Substitutions in a minibinder against the CBS domain of cnnm-1

The starting design is an 89-residue minibinder that lays one strand along a strand of its target, the CBS domain of the Caenorhabditis elegans metal transporter cnnm-1, and covers the adjacent surface with a helix. All structures and binding effects described here are computed, not measured.

Target: YHKHPVKFVMNDTPLPNLLEAFKKGEGHLAMVKRLINTDDKHDPSYVLVGVVTLEDIVEEILQAEINDE

Starting design: SEIEAVIRRHLLRIVANAGKGSGPPLLVFMEDENGRPVFESTPPRSREQARRIFLEILELLREVAEHEPVSPFVEALIRALEEVIRELQ

The predicted pose of the binder on its target:
Amino acid sequence: YHKHPVKFVMNDTPLPNLLEAFKKGEGHLAMVKRLINTDDKHDPSYVLVGVVTLEDIVEEILQAEINDE
Amino acid sequence: SEIEAVIRRHLLRIVANAGKGSGPPLLVFMEDENGRPVFESTPPRSREQARRIFLEILELLREVAEHEPVSPFVEALIRALEEVIRELQ
């Protein structure tokens, strides 16, 4: 089996926009980041602040059929 | 911590509501732009599906945490997931 790559989004992404992307098949899980440390002496860095998932019911049905065989 | 307990309560509510909705399960656990917790959910179809989704989230959070800093909220989320998953067996 395989999994889709993990998606990362910024914490200012409107939740409706992210959910619309999932509904179009652009993944089912995203990690949420916040930008920190905009010090002019260092590159920006990120901290993980959450997770959003929208499971695809069709994929689960297919997964169960494969596992049974 | 207080936020860990809040997260655990939401996770348990998700399990308790399993099978009560339609459509794809939705789980949202994050901090918004102002650092405030956001919890949104629609129920999984079963307790087993809930546990599978929680495990998927936990495994990914642990993997990312090895390479990136995580907020205290995410630390609490990891701990709450570990506890609830253990409780669900």

Binder residues Pro25, Leu27, Phe29 and Glu31 form backbone hydrogen bonds with target Glu55, Thr53, Val51 and Val49. From the binder's second helix, Ile57, Leu60, Leu61 and Val64 cover a hydrophobic patch that includes target Phe8, Leu29, Met31 and Val51, and the following loop holds target Leu48. Below, residues belong to the binder unless marked as the target's.

Step 1 is P24S/E33L/Q49E/P69E. Pro24, Gln49 and Pro69 rest against target Leu54, Glu60 and Val47, respectively, and Glu33 lies near target Asp12. Predicted binding is greatly reduced, and the model finds no reliable placement for the binder. Looser loops and repulsion between Glu49 and target Glu60 are both possible causes.

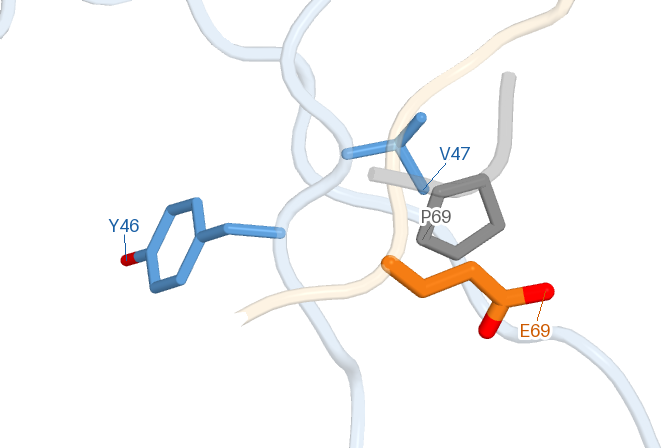
P69E beside target Tyr46 and Val47, with the old side chain gray, the new one orange and target residues blue. Each close-up shows one of several predicted models, with close polar atoms joined by dashes; the text goes by what most predictions agree on, which may be fewer bonds.

Step 2, M30F/I53K, replaces a strand methionine touching target Asn11 and Val32 and a helix isoleucine touching target Glu55. The variant ranks far worse and yields no credible complex. A lysine may disturb packing between helix and strand, but there are no contacts to confirm this.

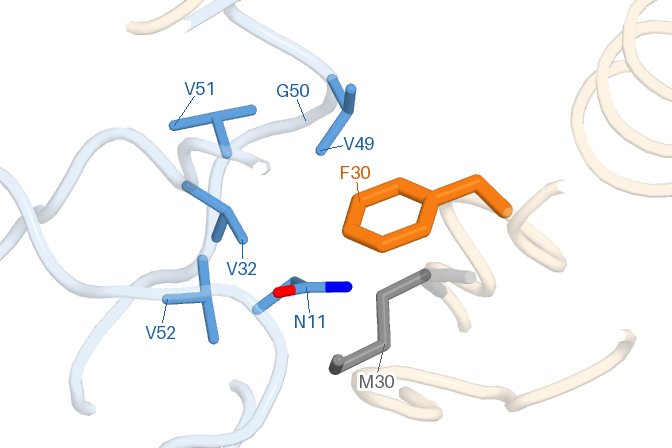
M30F among target Asn11, Val32 and Val49 to Val52.

In step 3, P25V/P69R exchanges prolines whose backbones bond to target Glu55 and Leu48, with Pro69 also touching target Val47. Predicted affinity rises, and this becomes the working design. The backbone bonds persist, Arg69 reaches target Ile36 as well, and Arg52 forms a salt bridge with target Glu55. Valine's preference for strands and arginine's longer reach could each contribute.

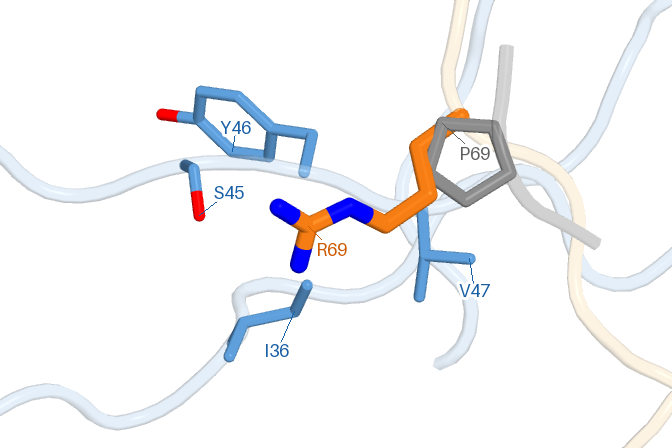
P69R with target Ile36, Ser45, Tyr46 and Val47.

Step 4 makes I57R/E63M in the second helix, where Ile57 sits on target Val51 and Thr53 and Glu63 has no lasting partner. Computed binding goes down. Arg57 hydrogen-bonds to target Thr53 and pairs with target Glu55 but leaves target Val51, suggesting that polar contacts cannot replace hydrophobic packing here.

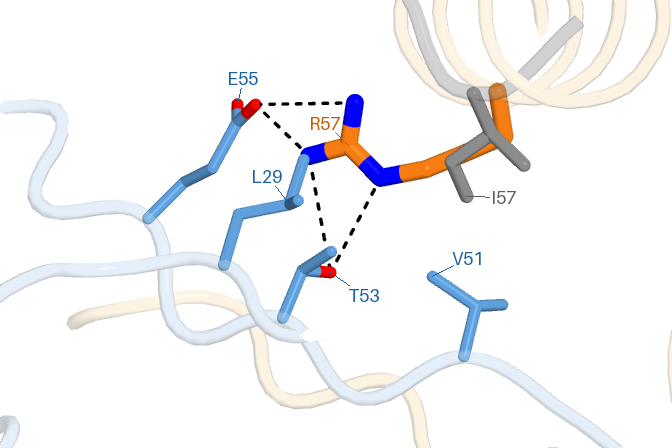
I57R with target Leu29, Val51, Thr53 and Glu55.

Step 5 is L26N/V64F. Leu26, in the strand, touches target Leu54, while Val64 meets target Val6, Phe8 and Met31. The result is less likely to bind, by the model. Asn26 trades its contact for target Leu19 and a hydrogen bond to the backbone of target Thr53, and Phe64 finds no new partner. Either polarity among leucines or excess bulk at position 64 may be responsible.

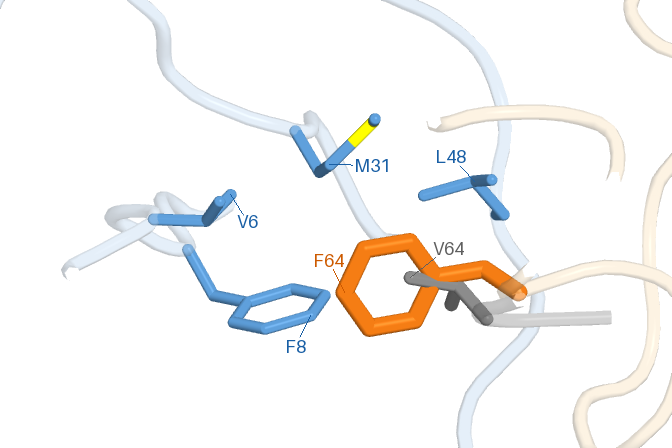
V64F against target Val6, Phe8, Met31 and Leu48.

Step 6, G23W/F29I, alters a loop glycine that grazes target Ile57 and the strand residue paired with target Val51. Predicted binding is essentially unchanged, so neither substitution is kept. Ile29 preserves the backbone bond, and Trp23 spreads over target Glu55, Asp56, Ile57 and Glu60. Gln49 and Arg52 lose their polar links to that acidic patch, which may cancel any gain.

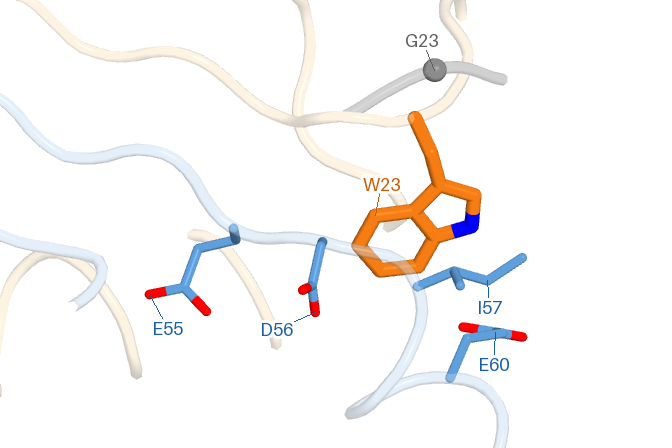
G23W beside target Glu55, Asp56, Ile57 and Glu60.

Step 7 brings L26V/D32T to the strand, where Leu26 contacts target Leu54 and the Asp32 backbone bonds to target Asn11. Predicted affinity falls. Val26 touches target Leu19 and Leu54, but Thr32 only brushes target Asn11, and Gln49 and Arg52 again lose their links. These losses or the shorter side chain at position 26 could account for the decline.

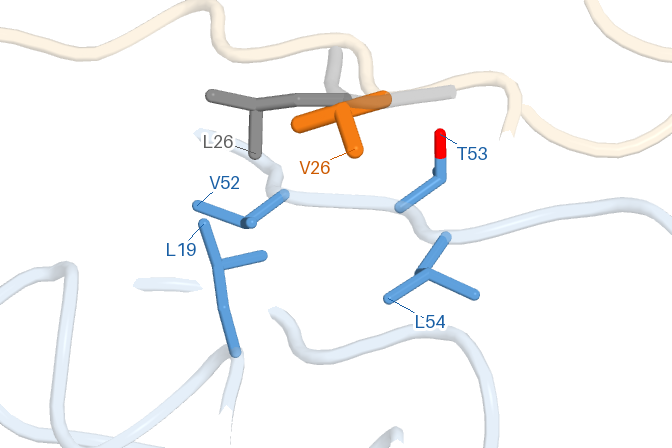
L26V with target Leu19, Val52, Thr53 and Leu54.

In step 8, V28M/R52H changes a strand valine lying on target Leu15 and Val52 and the helix arginine paired with target Glu55. The variant ranks about the same and is set aside. Met28 retains only target Val52, and His52 makes no stable contact, so the salt bridge appears dispensable.

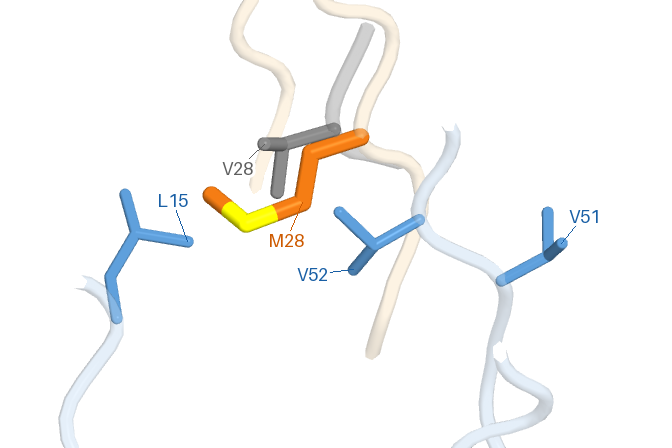
V28M near target Leu15, Val51 and Val52.

Step 9 is R45W/Q49R. Arg45, in a loop, skims target Ile57, and Gln49, in the second helix, hydrogen-bonds to target Glu60. Computed binding holds level, leaving the working design as it is. Trp45 meets target Ala64, and Arg49 forms salt bridges with target Glu55, Asp56 and Glu60. Such charge pairs may add little because water competes for them.

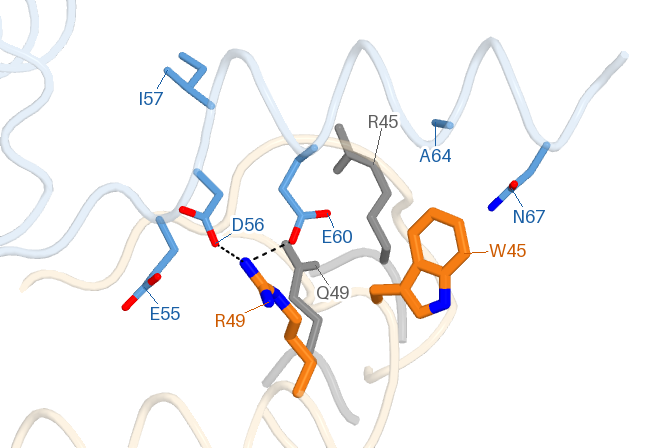
Q49R and R45W with target Glu55, Asp56, Glu60 and Ala64.

Step 10 combines R8K/N17Q/E31A/L60S. Arg8 and Asn17, in the first helix, have no regular target contact, Glu31 pairs with and leans on target Val49, and Leu60 touches target Leu29. Predicted binding is slightly improved, and all four substitutions are carried forward. Ala31 keeps the backbone bond, Ser60 still meets target Leu29, Phe29 settles onto target Val51, and Arg69 bonds to target Ser45. Large side chains seem unnecessary at positions 31 and 60, though no single substitution can be credited.

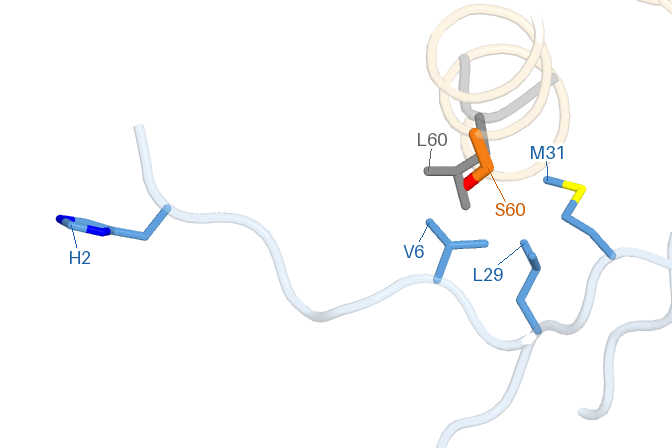
L60S with target His2, Val6, Leu29 and Met31.

Step 11, E2A/I3P, changes the binder's N-terminus, where neither residue engages the target. The variant ranks better and becomes the working design. The contacts stay the same and do not explain the result. Proline often suits the start of a helix, so an effect on the binder's own fold is possible.

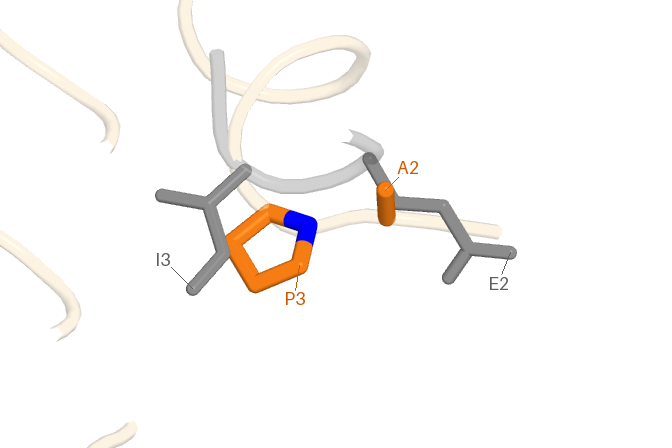
E2A and I3P, with no target residue close enough to draw.

Step 12 is A31P/I53M. Ala31 shares a backbone hydrogen bond with target Val49, and Ile53 lies against target Glu55. By the model, this variant is probably less likely to bind. Met53 keeps its predecessor's contact, whereas Pro31 touches target Val49 without bonding to it. Proline lacks an amide hydrogen, so interrupted strand pairing is a plausible cause.

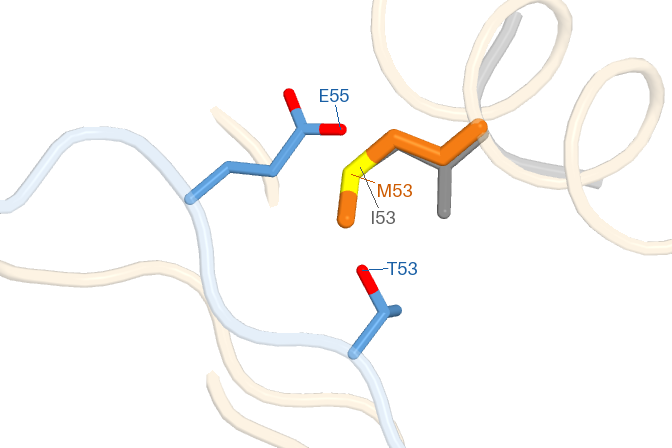
I53M beside target Thr53 and Glu55.

In step 13, M30F/V74L replaces Met30, now only loosely touching the target around its Val32 and Gly50, and Val74, which meets target Leu48 and Val49 from the third helix. Predicted affinity stays about level, and the pair is not adopted. Phe30 remains peripheral, and Leu74 adds target Gly50. Tolerance of Phe30 here points toward I53K as the problem in step 2, although the background differs.

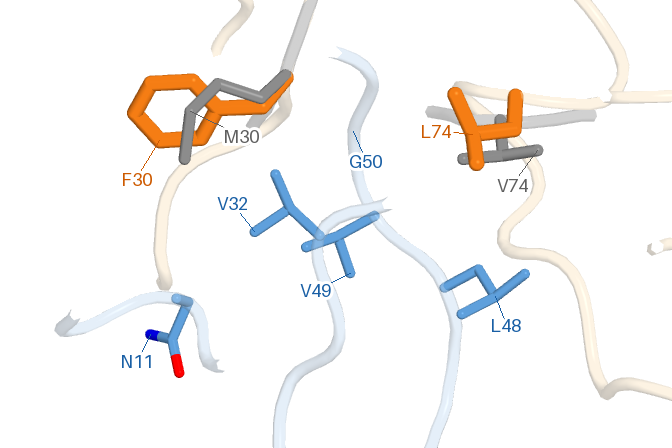
V74L and M30F with target Asn11, Val32, Leu48, Val49 and Gly50.

Step 14 makes H10E/M30R/A31E/E48R. The helix residues His10 and Glu48 lack steady partners, Met30 is at the interface edge, and Ala31 pairs with target Val49. Predicted binding is about unchanged, and the working design stands. Arg30 hydrogen-bonds to target Asn11, while Glu31 and Arg48 form salt bridges with target Arg34 and Asp68. Added polar contacts again seem to bring little.

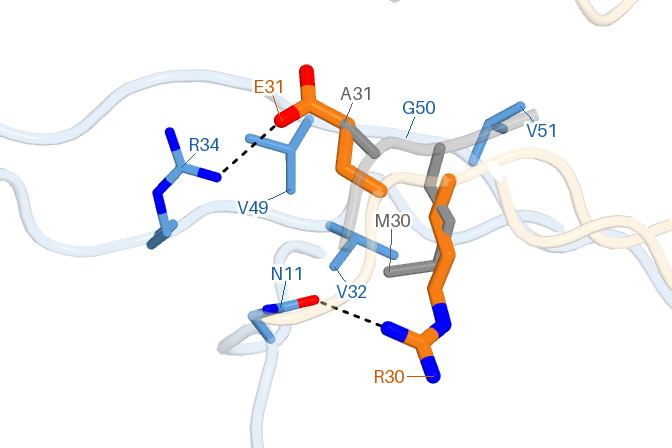
M30R and A31E with target Asn11, Val32, Arg34 and Val49.

Step 15 is V64L/R69F. Val64 sits on target Val6, Phe8 and Met31, and Arg69 contacts target Ile36, Ser45 and Val47 while pairing with target Leu48. Computed binding goes down. Leu64 shifts from target Val6 to target Leu48, and Phe69 loses target Ile36 and Ser45. The loss of arginine's reach may matter, as may extra bulk at position 64, a feature shared with step 5.

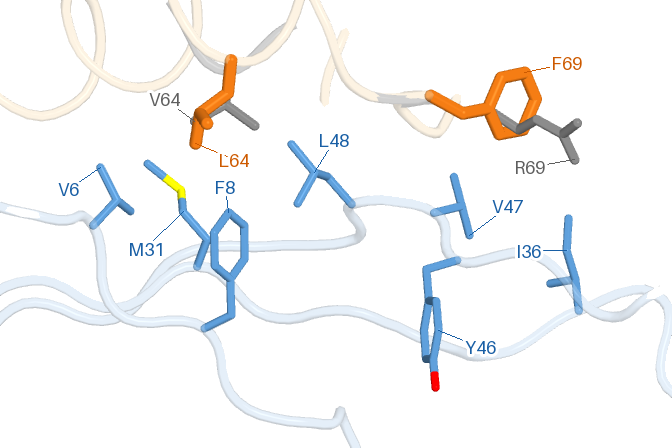
R69F and V64L with target Val6, Phe8, Met31, Ile36, Val47 and Leu48.

The best design is that of step 11, carrying E2A/I3P/R8K/N17Q/P25V/E31A/L60S/P69R. It ranks far better than the start, and its interface is predicted with moderate confidence.

Final design: SAPEAVIKRHLLRIVAQAGKGSGPVLLVFMADENGRPVFESTPPRSREQARRIFLEILESLREVAEHERVSPFVEALIRALEEVIRELQ

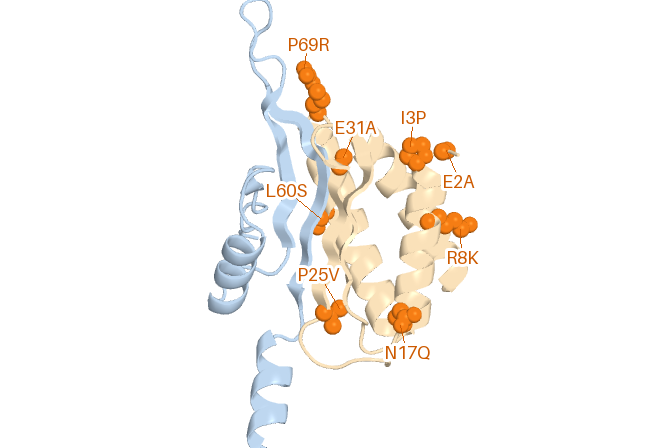
The final complex, with the target pale blue, the binder pale orange and side chains that differ from the start as orange spheres.

Against this target, the predictions favor an unbroken binder strand whose positions 25, 27, 29 and 31 pair with the backbone of target Glu55, Thr53, Val51 and Val49, with leucine at 26 facing target Leu54. They favor aliphatic helix residues at 53, 57 and 61, and a compact valine at 64 against target Val6, Phe8 and Met31. Arginine at 69 appears to suit the surface around target Ile36 and Ser45, while Val70, Ser71 and Val74 cover target Leu48 and Val49. Small residues suffice at 31 and 60, and Ala2 with Pro3 helps in the model without touching the target.

The changes to avoid, each seen only alongside other substitutions, are positive charge at 53 or 57, a polar or shorter residue at 26, a larger one at 64, and probably proline at 31. Extra salt bridges and large aromatic residues around the rim bring no clear predicted gain.